User: The target is 7,8-dihydroneopterin aldolase from Deinococci, and the binder is a 91-residue minibinder.

Target sequence: MASAGTGRVVLSGLAFHGRHGVYQEESVFGARFVVDAELYYEFADIADELPQAVNYAAVYDLISGIVTGERWQLLEALAGRLARAVLAEQPRLSAVTVRVHKPHAPLPGVFEDVFAELHLTRR

Starting design: NIKEKNKKMAEKLMRFLKKIKKLLDEGEYKEVRNNLFALIMGMLILFRQQGKKDLYDETEKIFELLESDDDAQEEVIERLFKVVRAFYAMQ

Computed backbone of the complex, before any changes:
Amino acid sequence: MASAGTGRVVLSGLAFHGRHGVYQEESVFGARFVVDAELYYEFADIADELPQAVNYAAVYDLISGIVTGERWQLLEALAGRLARAVLAEQPRLSAVTVRVHKPHAPLPGVFEDVFAELHLTRR
Amino acid sequence: NIKEKNKKMAEKLMRFLKKIKKLLDEGEYKEVRNNLFALIMGMLILFRQQGKKDLYDETEKIFELLESDDDAQEEVIERLFKVVRAFYAMQ
Repeated sequence: MASAGTGRVVLSGLAFHGRHGVYQEESVFGARFVVDAELYYEFADIADELPQAVNYAAVYDLISGIVTGERWQLLEALAGRLARAVLAEQPRLSAVTVRVHKPHAPLPGVFEDVFAELHLTRR
Repeated sequence: NIKEKNKKMAEKLMRFLKKIKKLLDEGEYKEVRNNLFALIMGMLILFRQQGKKDLYDETEKIFELLESDDDAQEEVIERLFKVVRAFYAMQ
């Protein structure tokens, strides 16, 4: 089936300083945000030539620019913004999965992580 | 009653901070760092909303210390205990 020929390249644990959130203090002081991006496309028979691959360095730059340069109130909205941007930037992708982590979310308790995850297909 | 809600919030912050101190004593430095930033952000929001300028200013200094010195976790925790105790005493 299609899944047998589709692979993924994963950018995992991309750490940034961002100013996302609903509170003024979040925009003033910022916090750590971590992004995972799973880039799905067909490469089982790829020629070993750089132009044949999805340009994951360009994807990194795009994610970095959005996370550090834009401000979004909701993790869901930021995840959507990133997923749409990555698909638009890299037309060879059939899908993308984005996870946006906010480990410094201002919750009154000990926790390991808070994240939003979105899987977006081109169709 | 605002004073009663604030006493409950101070007790919650104290419990959170005690849990972070336990993690530090166990050597969980990465987890401590993450939870300290989360706690400090929550305290900044709270003190702004409550008009507690002196506590806000001290919490901001503690934030700056944590940002600038990864080895300051014990000092950060001790200063946060003082801030939370001061907040409780004001109620």

How does this design sit on the target?

Model: Every structure and binding outcome here is computed, and none is measured. The binder covers two neighbouring patches of the target: a mostly helical stretch from Tyr23 to Phe29, and a loop from Pro103 to Phe111. Binder helix 1 lies against the loop, helix 3 meets the helical stretch, and helix 2 spans both. On helix 2, Asn34 hydrogen-bonds to target His104, Asn35 hydrogen-bonds to the backbone of target Phe111, and Arg48 forms a salt bridge with target Glu25.

Each trial is compared with the parent sequence, meaning the best design up to that point.

User: What does M41E do?

Model: Predicted affinity is far lower. Met41, on binder helix 2, reaches both patches by touching target Glu25, Glu26 and Pro106. With glutamate there, the model finds no reliable placement for the binder. A likely reason is the cost of burying a charge where a nonpolar side chain sat, perhaps made worse by the nearby target acids.

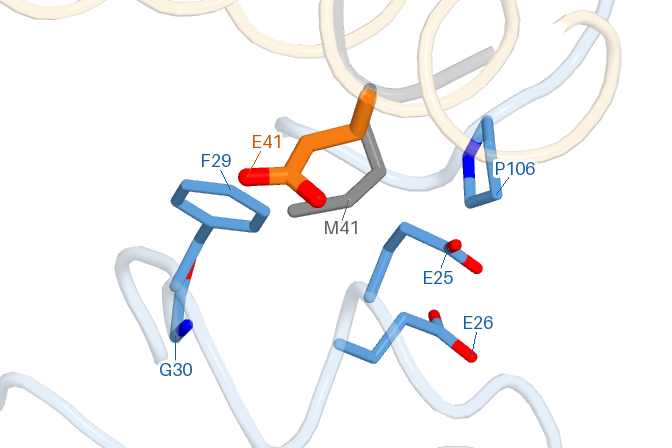
M41E is laid onto the parent's pose beside target Glu25, Glu26 and Pro106, with the old side chain gray, the new one orange and target residues blue. Dashes in these pictures mark polar contacts in a single prediction; the text goes by what most predictions agree on, which may be fewer bonds.

User: How about E64Y?

Model: This variant is more likely to bind, by the model. Glu64 on binder helix 3 has no consistent contact with the target, whereas tyrosine rests against target Phe29. Its ring probably helps cover that nonpolar side chain. E64Y joins the parent sequence.

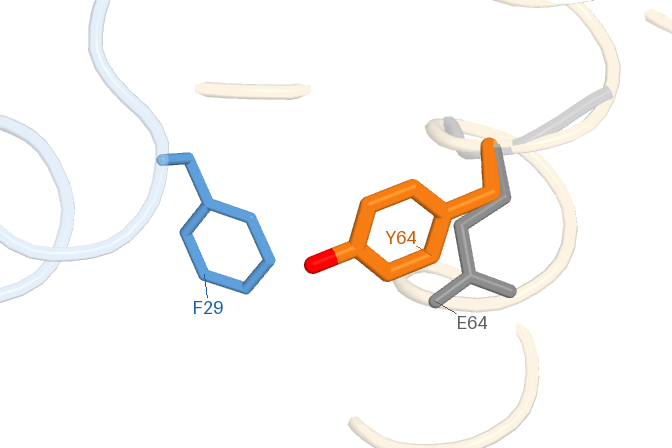
E64Y is shown with target Phe29.

User: And Y64K at the same position?

Model: It is inferior by the score. Lysine gives up the contact that tyrosine makes with target Phe29. Neither an acidic nor a basic side chain engages the target from here, which suggests that the aromatic surface is what helps. The binder keeps Tyr64.

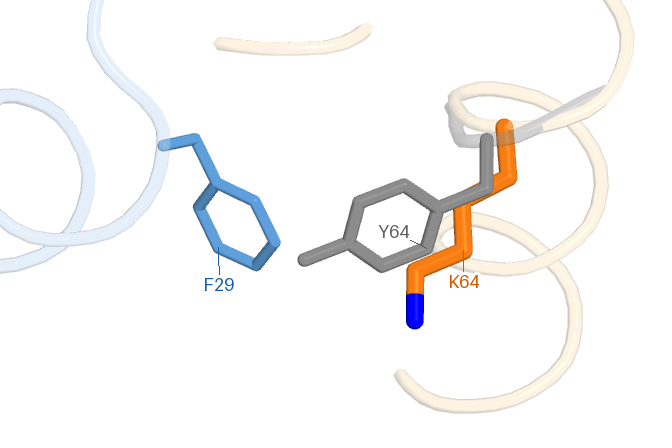
Y64K appears beside target Phe29.

User: What happens with M41K?

Model: By the model, the design is far less likely to bind. The binder loses the methionine that lies against target Glu25, Glu26 and Pro106, and no dependable bound arrangement emerges. A positive charge might seem to suit those glutamates, but both charges fare badly here, so the site appears to need nonpolar packing. Met41 stays in the parent sequence.

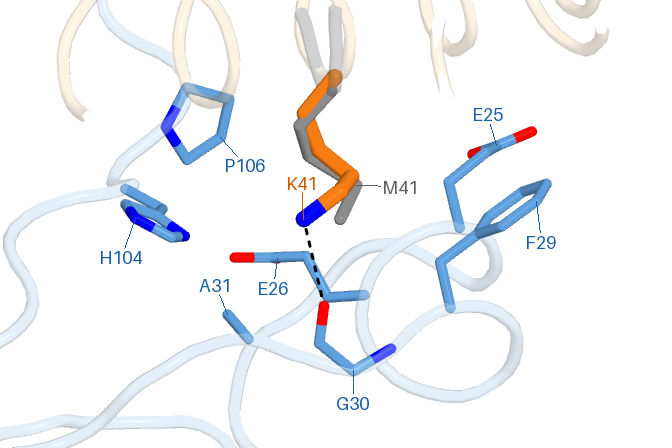
M41K is shown with target residues including Glu25, Glu26, Phe29 and Pro106.

User: How does I20L fare?

Model: Predicted affinity is lower, so the binder retains Ile20. This helix 1 position only grazes target Val110 with either side chain, and the contacts do not explain the drop.

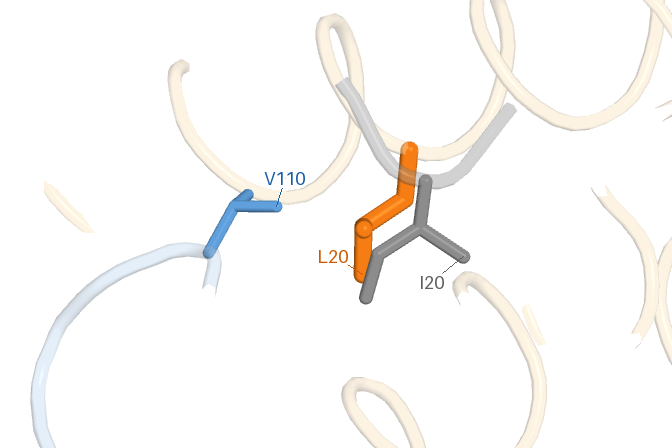
I20L is drawn with target Val110.

User: What about N34D?

Model: The two designs are about level by the score. On binder helix 2, aspartate lies against target His104 and hydrogen-bonds to it, just as asparagine does. They have similar shapes and both offer an oxygen to accept a hydrogen bond, which may be why the added charge matters little. The parent sequence keeps Asn34.

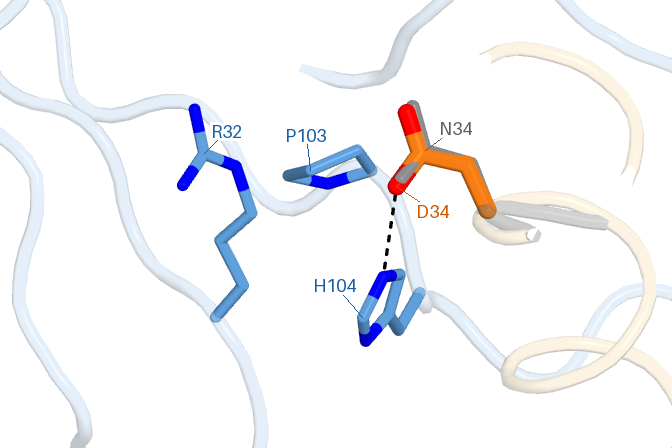
N34D is shown with target Arg32, Pro103 and His104.

User: What is the effect of F16T?

Model: Predicted affinity is far higher. Phe16 on binder helix 1 touches target Pro108, Gly109 and Val110, while threonine touches only Gly109. A wider footprint is therefore not always better. Glycine leaves the target's backbone exposed, and a small, partly polar neighbour may suit it better than a hydrophobic ring, though the contacts alone do not establish this. F16T is carried forward with E64Y.

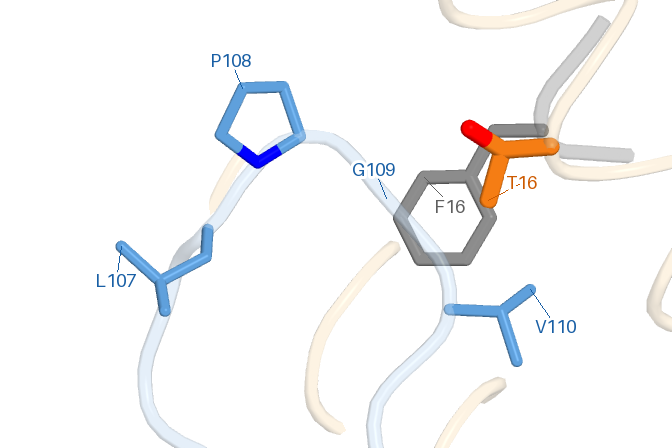
F16T appears beside target Leu107, Pro108, Gly109 and Val110.

User: How does L44I compare?

Model: The variant is less likely to bind, by the model. In the parent sequence, Leu44 on helix 2 leans on target Phe29. Isoleucine keeps that contact and also reaches target Glu25, but binder Arg48 no longer touches target Gln24. Branching close to the backbone may unsettle the neighbouring packing. The replacement is dropped.

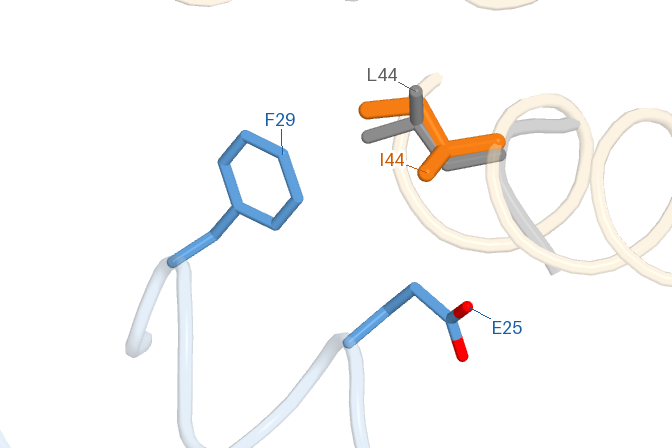
L44I is shown with target Glu25 and Phe29.

User: And F63L?

Model: By the score, it is far inferior. Leucine on binder helix 3 still meets target Phe29, as phenylalanine does, but the interface shifts elsewhere. Binder Tyr64 comes away from target Phe29, binder Asn34 loses its hydrogen bond to target His104, and binder Phe37 gains a contact with target Ala31. The ring of binder Phe63 seems to help seat the whole interface, and it stays.

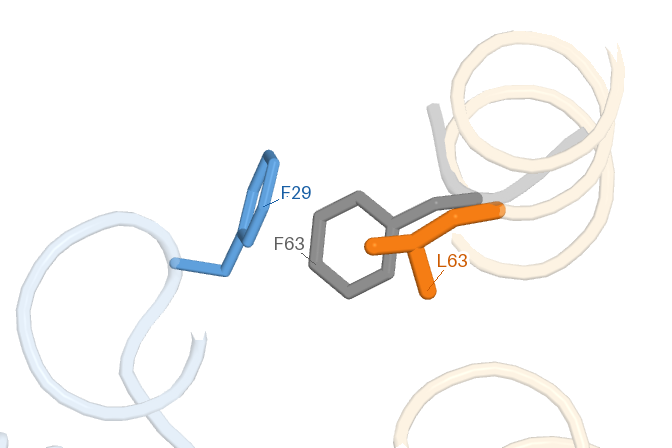
F63L is drawn beside target Phe29.

User: What does I20V give?

Model: Predicted affinity is essentially unchanged. Valine, like isoleucine, only brushes target Val110. Both branch at the beta carbon and leucine does not, so the earlier result may reflect a shape preference within the binder. Ile20 remains in the parent sequence.

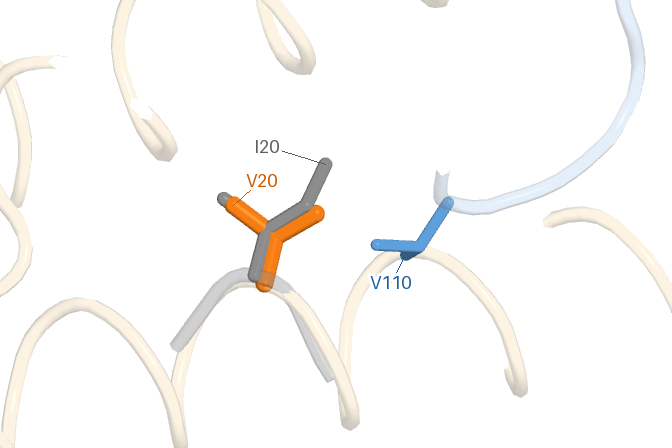
I20V is shown with target Val110.

User: What happens when L39N+G42F are made together?

Model: The model makes this design far more likely to bind. Both positions are on binder helix 2. Leu39 has no lasting target contact, but Asn39 hydrogen-bonds to the backbone of target Gly109. Binder Gly42 hardly reaches target Pro106, whereas Phe42 lies across target Pro106, Leu107 and Pro108. Binder Met9 also comes into contact with target Pro108.

Aromatic rings generally pack well against prolines, and an amide can satisfy an exposed backbone group, so either replacement could contribute. This trial does not separate them, and both enter the parent sequence.

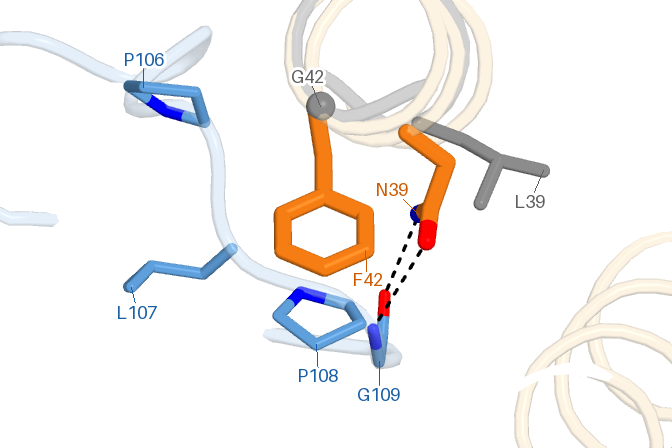
L39N+G42F is shown with target Pro106, Leu107, Pro108 and Gly109.

User: How about N34H+Y56D?

Model: Predicted affinity is much lower. On binder helix 2, His34 loses the hydrogen bond that asparagine makes to target His104 and only skims that residue and target Pro103. On helix 3, Tyr56 rests on target Glu25 and Phe29, while Asp56 holds no regular contact. Binder Arg48 now touches target Phe29 but loses its salt bridge to target Glu25.

Histidine may fit poorly, and aspartate both removes a ring and brings negative charge toward an acidic patch. The loss cannot be assigned to either alone, and neither is kept.

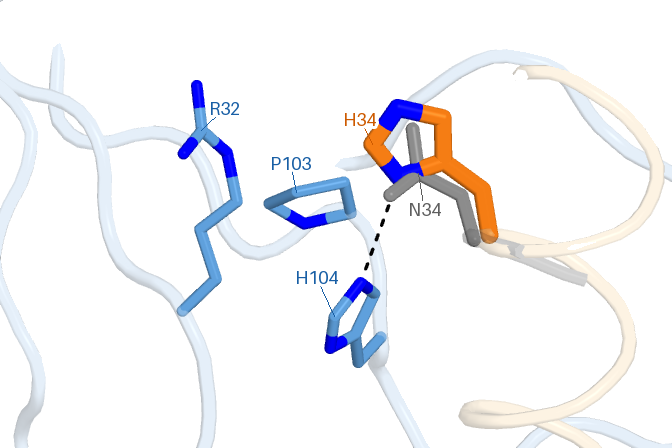
N34H is drawn with target Arg32, Pro103 and His104.

User: What does F42I do?

Model: It is far inferior by the score. Isoleucine touches target Pro106, Leu107 and Pro108, just as phenylalanine does. Elsewhere, binder Asn34 gains a contact with target Pro103, and binder Tyr56 loses one with target Glu25. A broad, flat ring probably fits the prolines better than a shorter, branched side chain, even with the same partners. The binder keeps Phe42.

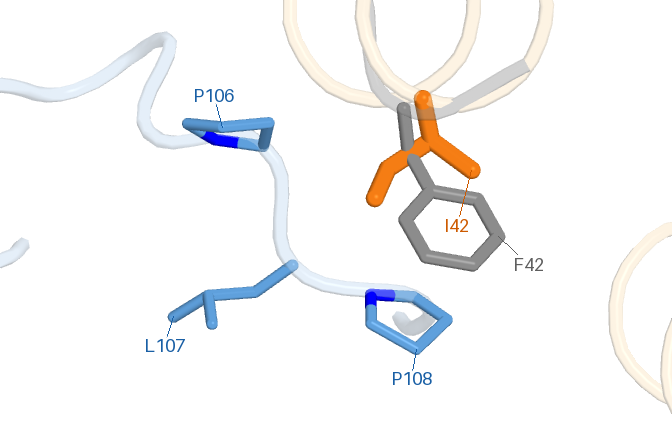
F42I appears beside target Pro106, Leu107 and Pro108.

User: And T16I?

Model: Binding is far less likely, by the model. Binder Thr16 sits against target Gly109, but with isoleucine the binder cannot be placed with any certainty. Isoleucine keeps threonine's branching while exchanging its hydroxyl for a larger, nonpolar group. Since phenylalanine also trails threonine, the position seems to prefer small size, polarity or both. Thr16 stays in the parent sequence.

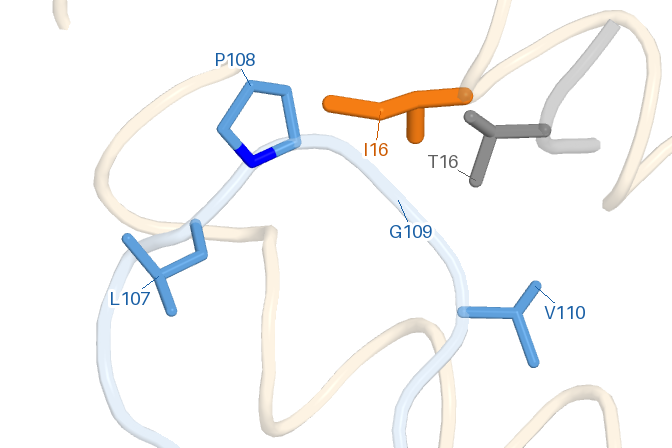
T16I is laid onto the parent's pose beside target Leu107, Pro108, Gly109 and Val110.

User: How does A38S fare?

Model: It is about as likely to bind as the parent sequence, by the model. Alanine and serine at this helix 2 position both sit against target His104 and Phe111. There appears to be room for a hydroxyl but no benefit from it, so the binder retains Ala38.

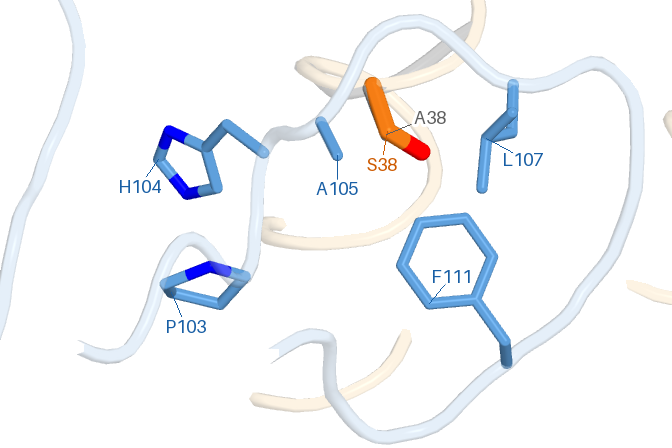
A38S is shown with target residues including His104, Ala105 and Phe111.

User: What about A38L+F42V?

Model: The pair has far lower predicted affinity. Binder Leu38 still meets target His104 and Phe111, and binder Val42 still meets target Pro106, Leu107 and Pro108, so the contact partners do not explain the result. Leucine may crowd a tight space, and valine may cover the loop poorly. F42I suggests that losing the ring could be enough, which leaves the effect of A38L uncertain. Neither replacement is kept.

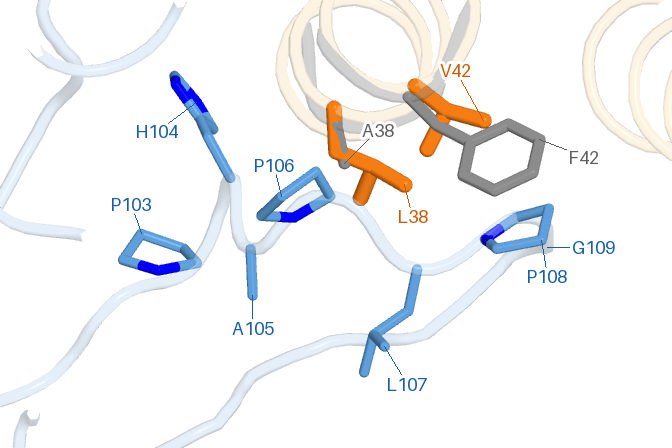
A38L+F42V is drawn with the target loop from Pro103 to Gly109.

User: Which design is best overall?

Model: It is the one carrying F16T+L39N+G42F+E64Y. Its predicted affinity is far higher than the starting design's, and its interface is modelled with confidence.

Final design: NIKEKNKKMAEKLMRTLKKIKKLLDEGEYKEVRNNLFANIMFMLILFRQQGKKDLYDETEKIFYLLESDDDAQEEVIERLFKVVRAFYAMQ

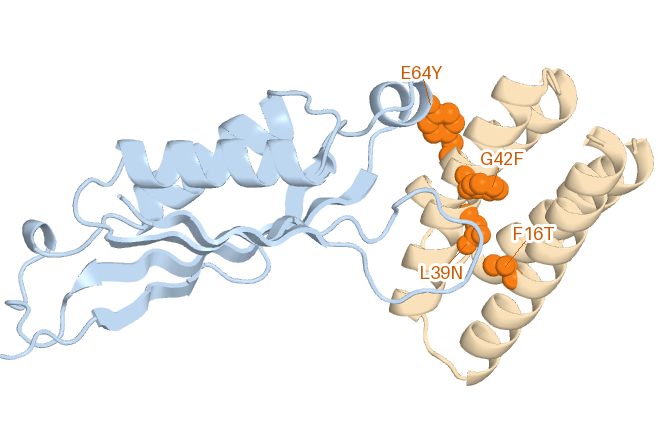
The whole complex is shown with the target pale blue, the binder pale orange and the side chains of F16T+L39N+G42F+E64Y as orange spheres.

User: What does this target want from a binder?

Model: Along the target loop, the predictions favor an aromatic ring at binder position 42, over target Pro106 to Pro108, and a small polar side chain at binder position 16, beside target Gly109. Binder Asn39 adds a backbone hydrogen bond there, though its separate value is untested. Alanine or serine serves at binder position 38, and asparagine or aspartate at 34 keeps the hydrogen bond to target His104.

Around target Phe29, they favor binder Leu44 and the rings of Phe63 and Tyr64, with uncharged Met41 linking the two patches. The best design also keeps binder Tyr56 and the salt bridge from binder Arg48 to target Glu25, although neither is tested alone.

The binder changes they disfavor are a charge of either sign at 41, a bulky hydrophobic residue at 16, and loss of the ring at 42, 63 or 64. Even exchanging leucine and isoleucine at 20 or 44 lowers predicted affinity, so side-chain shape appears to matter alongside hydrophobicity.